Reading the interface of a minibinder against an Aeromonas protein

The starting design is a 73-residue helical minibinder with no well-defined position on its target, a gamma-glutamylcyclotransferase AIG2-like domain-containing protein from Aeromonas.

Target sequence, possibly one domain of the protein: MTLCQPRPLFVYGSLMDGLFNYRRYLAGHVSQPPRRARVRGALYHLQHKGYPALLQGEDWVYGELFMLDDFPAAIAALDEMENFHGEDDPQSEYLRQLVEVEIFDPQQGRYVGQQLAYHYRYVVQHDPQWQQGKHYLPDGNWRAFHLAQLESAA

Starting binder: PMTPAQRRILSLLRAVAAEHGLDTLVDDLFEVMVRRADDDDDDDDDDDALARYSSDDLRRVFSKLPPDVLRRG

Predicted starting complex, target first:
């Protein structure tokens, strides 16, 4: 096991502030509110799982950047929750990787800057239901999709 | 502070979610339902809209949600 440097965490799905996995897995490891952030990628909802997948791509994908209070404990818990067992393990559902993040500056009203953060990238090769379950999100905004899905069911 | 209709719907949501193993979605769904009632610009009271939900209505809501949503993040 290689120790990784502490860095912020970029999240784009159920770990976002106020959503169901934030409350379960992330709230105990943060003391500051997140910053709005975006990355380059291609965002999908997994209809067979109920949470999103981020792939390589050129879309803007919008999410949140968290500072972790106890990085080793926090990242170990998140690796377990995201089913990350290493880049070479065929059981990994997601891979923890670095990504360049742009951060929203409320005073300028736009995304600025570049920062390296960890995020969890989906491994489609390990999902036999990927083709049937994928739902492309061209707007890169899973929070809006998730809440709209709940509203439609209500 | 929550209104009586909001307290009632939250209590029903918790009970029905427990039947479906979807307890973690209760707060997300509550927020959606409250906002939807609040955004309705008709003359009806927001509490009246929430008060119309029965336990059977909520079972129907949870039956439309993916059953695996709680297994992974």
């Amino acid at each position: 096991m290689t120790l990784c440097q502490p860095r912020p965490l970029f999240v784009y799905g159920s770990l976002m502030d106020g959503l169901f996995n934030y409350r379960r897995y992330l709230a105990g490891h943060v003391s500051q509110p997140p910053r709005r952030a975006r990355v380059r990628g291609a965002l999908y909802h997994l209809q067979h799982k109920g949470y999103p997948a981020l792939l390589q791509g050129e879309d803007w994908v919008y999410g949140e950047l968290f500072m972790l209070d106890d990085f080793p404990a926090a990242i170990a818990a998140l690796d377990e929750m995201e089913n990350f067992h290493g880049e070479d393990d065929p059981q990994s559902e997601y891979l923890r990787q670095l990504v360049e993040v742009e951060i929203f500056d409320p005073q300028q009203g736009r995304y600025v800057g570049q920062q390296l953060a960890y995020h969890y990238r989906y491994v489609v090769q390990h999902d036999p239901q990927w083709q049937q379950g994928k739902h492309y999100l061209p707007d890169g905004n899973w929070r809006a999709f998730h809440l709209a899905q709940l509203e439609s069911a209500a | 502070p929550m209104t009586p209709a909001q307290r009632r719907i939250l209590s029903l949501l918790r009970a029905v979610a427990a039947e479906h193993g979807l307890d973690t979605l209760v707060d997300d769904l509550f927020e959606v339902m409250v906002r939807r009632a609040d955004d309705d610009d008709d003359d009806d009271d927001d509490d009246d809209a929430l008060a119309r939900y029965s336990s059977d209505d909520l079972r129907r809501v949870f039956s439309k949600l993916p059953p695996d949503v709680l297994r992974r993040g």

Every structure and binding effect here is predicted by computation, and none has been measured. Each candidate makes two mutations in the parent sequence, the best binder so far, and replaces it only by improving on it.

True or false: D28→A in helix 2, with D68→R in a loop, would boost the binder's predicted affinity. False; it goes down. Neither design settles reliably on the target, so there are no contacts to explain the drop. The starting design remains the parent.

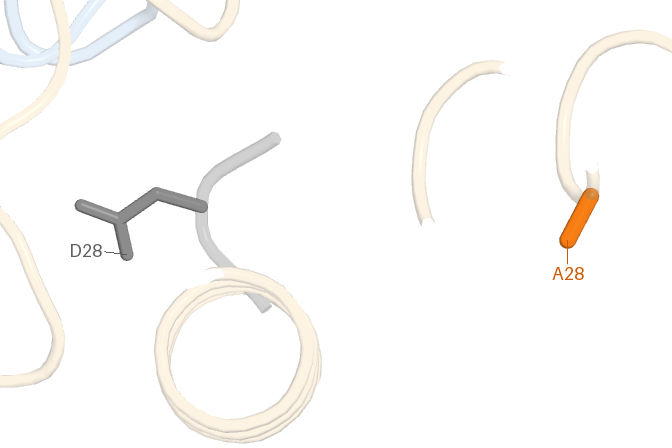
D28→A, with the old binder overlaid on the new pose, old side chain gray and new orange; target residues, blue in close-ups, are too distant to appear. Only one of the repeated predictions is pictured each time, with dashes for its possible hydrogen bonds; a bond that most other predictions lack is treated as absent in the text.

True or false: the candidate with E31→D in helix 2 and G73→N at the C-terminus binds less tightly than the parent sequence. False; it is predicted to bind more tightly. The binder now has a definite pose, with D31 forming a salt bridge to target R23 and N73 resting against target Y51 and M81. Either mutation could be responsible, and both carry forward.

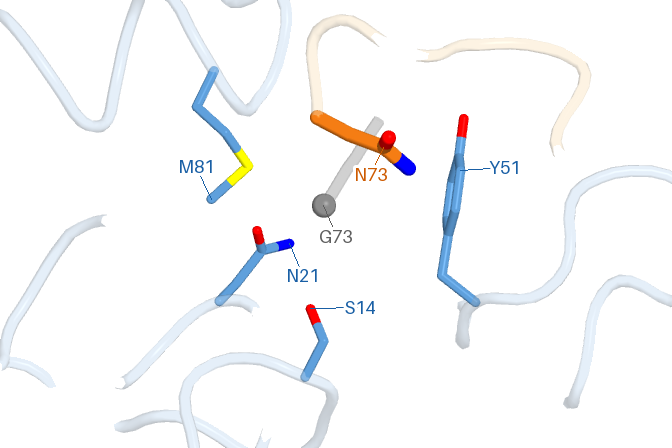
G73→N among target S14, N21, Y51 and M81.

Would the candidate with T24→F and R36→M, both in helix 2, bind better or worse than its parent? Far better, in the model. T24 touches target F20 and R24, while F24 meets only F20, pairing aromatic side chains. R36 hydrogen-bonds to the backbone of target E151 and A154, whereas M36 lies against them. In the binder's tail, R72 gains a backbone hydrogen bond to target S14 and a salt bridge to E93, although binder R71 nears the like charge of target R24. Nonpolar packing and the shifted tail may both contribute. Both mutations are kept.

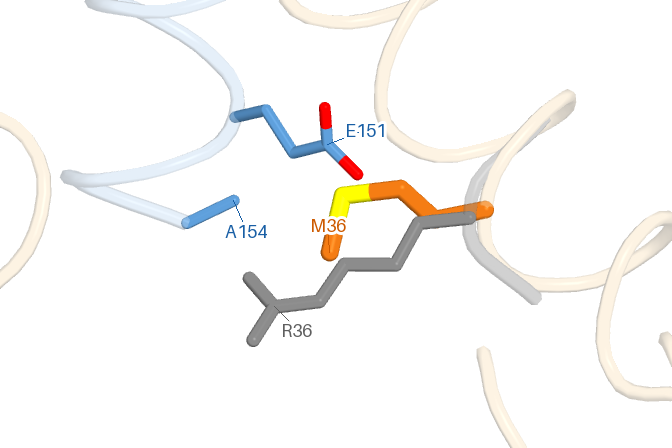
R36→M beside target E151 and A154.

True or false: D28→A with the loop mutation L70→P would boost affinity. False; predicted affinity falls sharply, and the pose becomes uncertain. In the parent, D28 nestles against target L19 and F20, hydrogen-bonds to the F20 backbone and H146, and forms a salt bridge with R23. Binder L70 touches target K49 and Y51 and shares a backbone hydrogen bond with K49. Alanine lacks the carboxylate and proline constrains the backbone, so either could do harm.

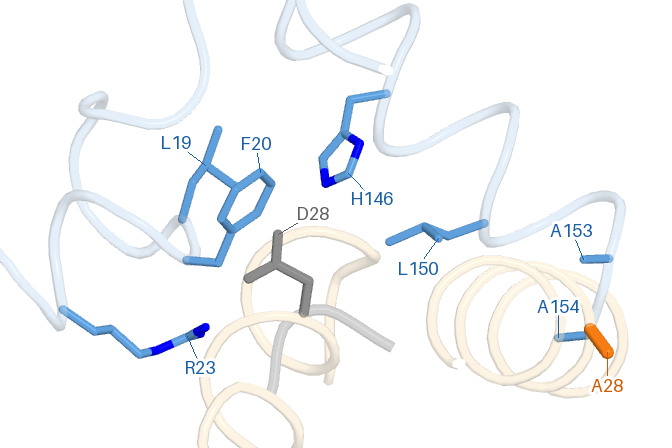
D28→A overlaid on the parent pose, near target L19, F20, R23 and H146.

True or false: the candidate with loop mutations L70→W and R71→Y binds less tightly than its parent. False; computed binding is roughly equal. W70 trades leucine's backbone bond and target Y51 contact for packing along target H48, K49 and G50. Y71 removes the charge near target R24 and reaches F20. Binder R72 gains a hydrogen bond to target Y51 but leaves N83, and binder N73 loses target Y12. Gains and losses seem to cancel, and the parent stays.

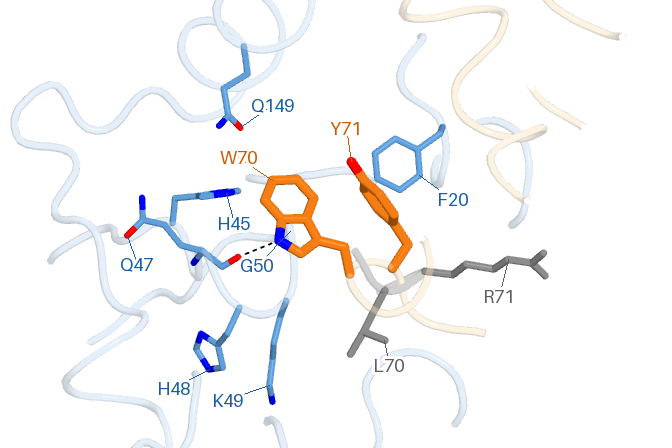
L70→W and R71→Y with target F20, H48, K49 and G50.

Would the candidate with D28→K and L29→E, neighbors in helix 2, bind the target better or worse than its parent? Far worse, by prediction, with no dependable pose. Lysine puts a positive charge where aspartate pairs with target R23, and glutamate puts a negative one where leucine meets the nonpolar target L150. Both are plausible mismatches.

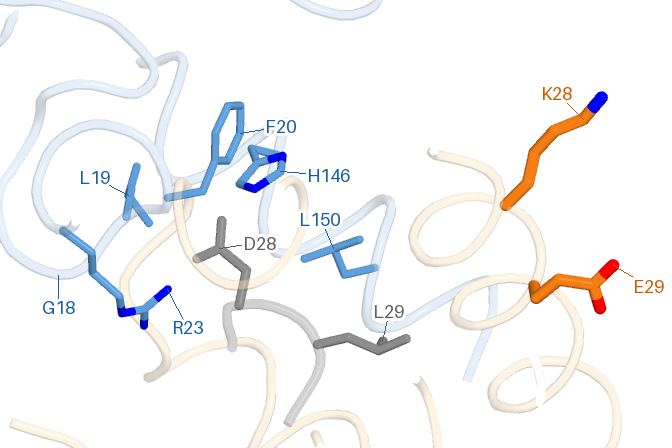
D28→K and L29→E overlaid on the parent pose, near target F20, R23, H146 and L150.

True or false: D28→W with the loop mutation L65→V would raise affinity. False; modelled affinity drops steeply, and the binder cannot be placed reliably. Tryptophan brings bulk and no charge to pair with target R23, while valine shortens a side chain that reaches target L150 and A153. Their effects cannot be separated.

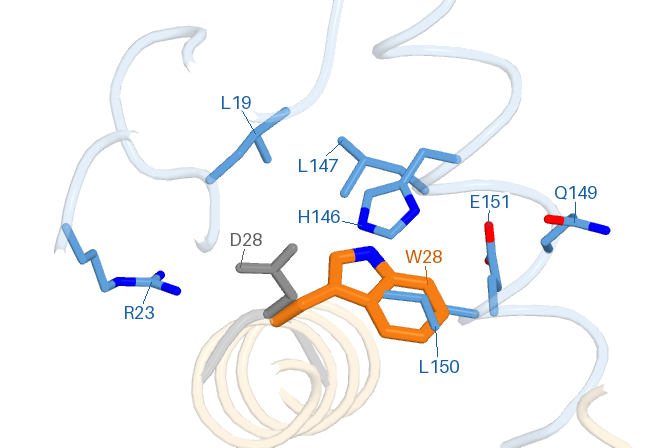
D28→W overlaid on the parent pose, near target L19, R23, H146 and L150.

True or false: the candidate with R72→K and N73→Q in the tail binds less tightly than the parent sequence. False; binding is expected to be about equal. K72 keeps target Y51 and M81, loses N83 and the E93 salt bridge, and moves its backbone hydrogen bond from target S14 to R24. N73 hydrogen-bonds to target Y12 and S14, whereas Q73 finds no lasting partner. These particular tail contacts therefore appear dispensable. The parent is unchanged.

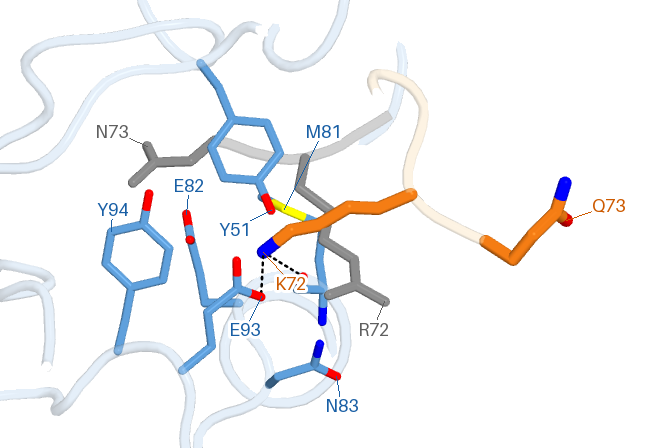
R72→K and N73→Q, with the old binder overlaid on the new pose, near target Y51, M81, N83 and E93.

Would the candidate with D28→N and M36→V in helix 2 bind better or worse than the parent? Much worse, the prediction says, and without a settled pose. Asparagine has nearly aspartate's shape but cannot form the salt bridge to target R23, which suggests that charge matters. However, valine may also lose methionine's reach to target E151 and A154, and it suits helices less well.

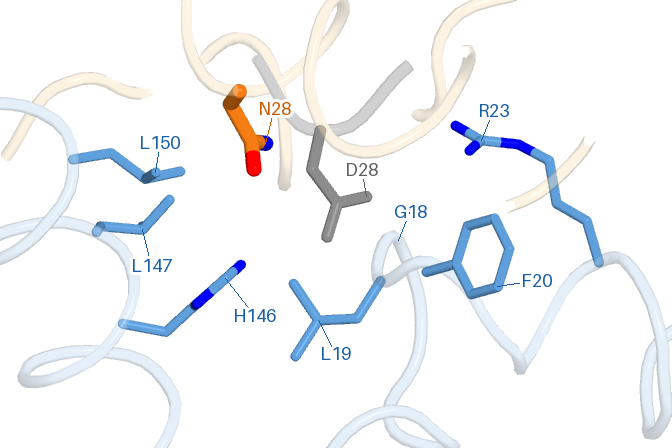
D28→N among target L19, F20, R23 and H146.

True or false: L25→M in helix 2 with D68→E in the loop would boost affinity. False; computed affinity goes down. M25 keeps leucine's contact with target F20 and adds H146 and L150. E68 reaches target H48 and K49, where D68 has no regular partner. Yet binder R72 loses its hydrogen bond to target S14, and binder N73 its bond to target Y12, even as binder R71 escapes target R24. Since the R72→K, N73→Q candidate tolerates similar losses, the contacts do not fully explain the decline.

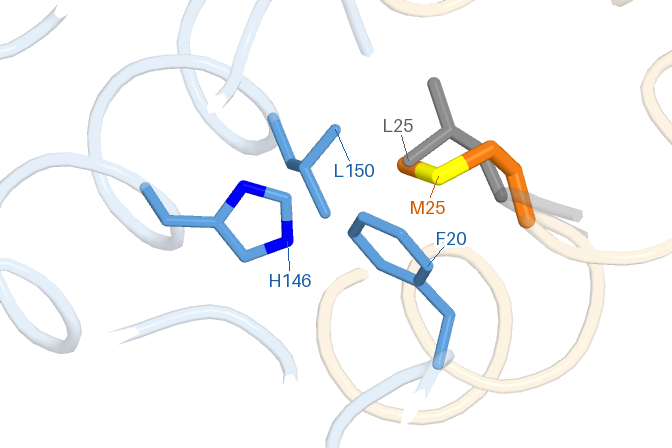
L25→M beside target F20, H146 and L150.

True or false: the candidate with L12→R in helix 1 and D28→Y binds less tightly than its parent. True; it is predicted to bind far less tightly, with no clear placement. Tyrosine removes the charge that pairs with target R23. L12 has no consistent target contact, so any harm from arginine may come through the binder's own fold.

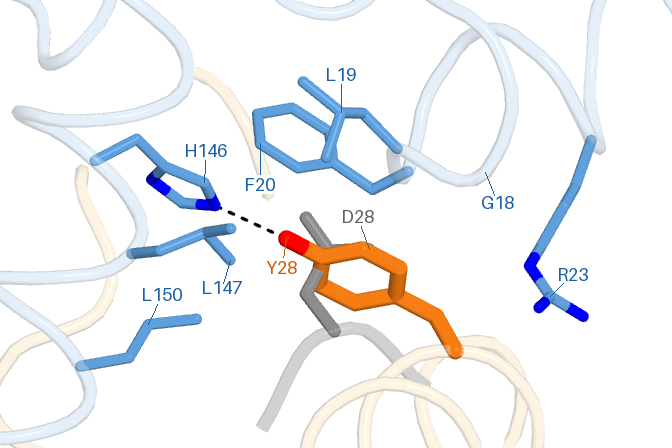
D28→Y among target L19, F20, R23 and H146.

Would the candidate with D28→I and D68→S bind better or worse than the parent sequence? Far worse in the model, which no longer finds a trustworthy pose. D68 has no lasting contact to lose, so suspicion falls on isoleucine, whose side chain cannot reproduce D28's polar bonds to target F20, R23 and H146.

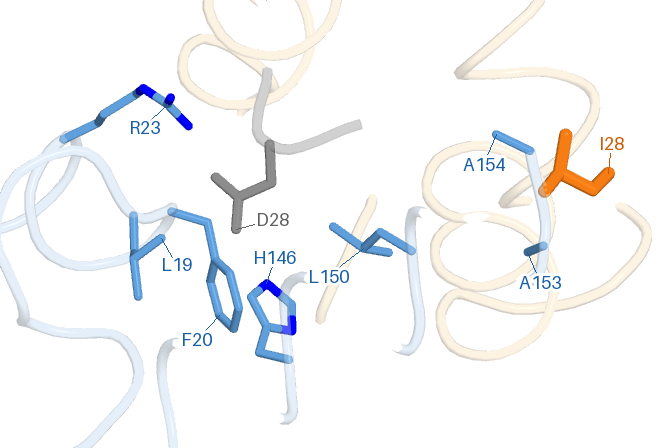
D28→I overlaid on the parent pose, near target L19, F20, R23 and H146.

True or false: F24→L with L29→R, both in helix 2, would increase affinity. False; predicted affinity plunges, and the pose is unresolved even with D28 present. Leucine removes the ring that meets target F20, and arginine brings charge to the contact with target L150. The nonpolar surroundings of binder D28 probably matter too.

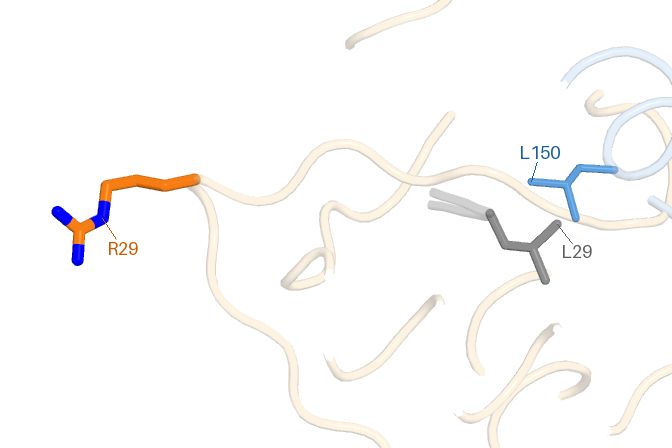
L29→R overlaid on the parent pose, beside target L150.

True or false: the D28→S, N73→L candidate binds less tightly than its parent. True; modelled binding is much weaker, with no firm pose. Serine is short and uncharged, a poor partner for target R23. Leucine cannot supply N73's side-chain hydrogen bond to target Y12, but glutamine is tolerated there without that bond, making position 28 the likelier cause.

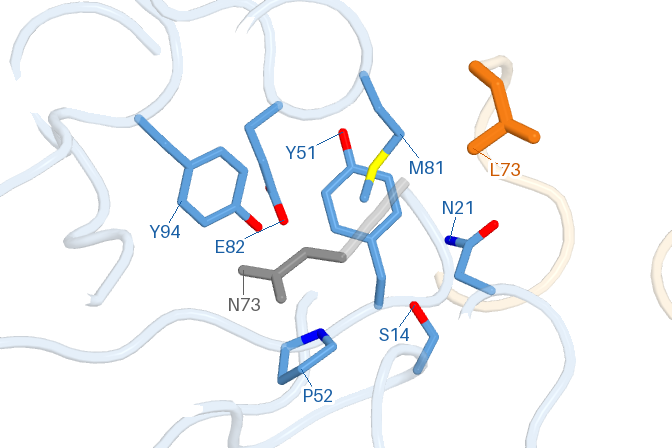
N73→L overlaid on the parent pose, near target S14, Y51, E82 and Y94.

Would the candidate with loop mutations L65→F and L70→E bind the target better or worse than the parent sequence? Better, by prediction. F65 retains leucine's contacts with target L150 and A153 and adds Q149, so the larger side chain may cover this helix more fully. E70 gives up target K49 and Y51 and sits near the like charge of E93. Meanwhile binder P66 picks up target H48 and K49, and binder N73 hydrogen-bonds to the target P52 backbone. F65 looks the likelier contributor, though it is not tested alone. Both mutations enter the parent sequence.

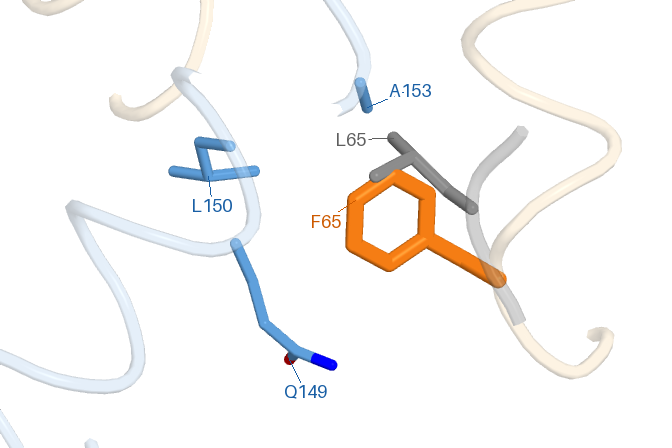
L65→F beside target Q149, L150 and A153.

True or false: D28→Y with S55→E in helix 4 would boost this parent's affinity. False; computed affinity goes down, though a pose survives. Y28 still touches target L19 and F20 and hydrogen-bonds to H146, but lacks the R23 salt bridge and the F20 backbone bond. Binder F24, D27 and L29 lose their packing against target F20, R23 and L150, respectively, suggesting that the ring displaces helix 2. Position 55 has no lasting target contact in either form. The parent stays.

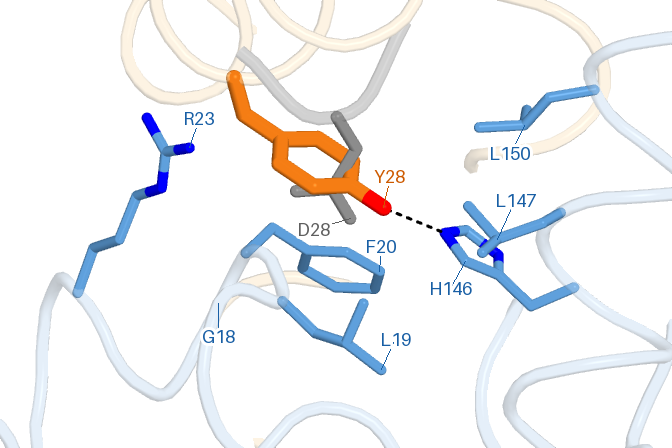
D28→Y with target L19, F20, R23, H146 and L150.

The best design carries T24→F, E31→D, R36→M, L65→F, L70→E and G73→N. It has a well-defined modelled interface and is predicted to bind far better than the start.

Final binder: PMTPAQRRILSLLRAVAAEHGLDFLVDDLFDVMVRMADDDDDDDDDDDALARYSSDDLRRVFSKFPPDVERRN

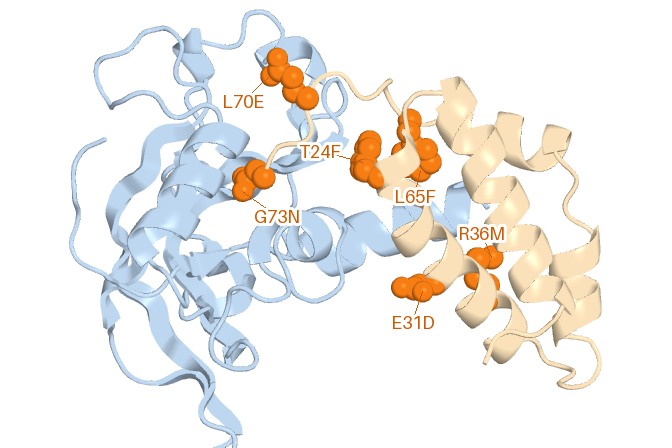
The final complex, with the target pale blue, the binder pale orange and side chains that differ from the start as orange spheres.

The predictions favor a helix that presents aspartate at position 28 to target R23, H146 and the F20 backbone, with binder D27 also pairing with R23. Every candidate replacing D28 fares worse, although each carries a second mutation. Around that aspartate, the predictions favor nonpolar side chains: F24 and L25 against target F20, L29 and V32 against target L150, and M36 against target E151 and A154. Binder Y53, V61, K64 and the large F65 cover more of the target's C-terminal end.

The binder's tail appears more forgiving. R72 and N73 supply polar contacts around target Y12, S14 and E93, but lysine and glutamine there do about as well. The changes to avoid, judging from these paired predictions, are removing the carboxylate at 28, putting charge at 29, and shrinking the nonpolar side chains at 24, 36 or 65.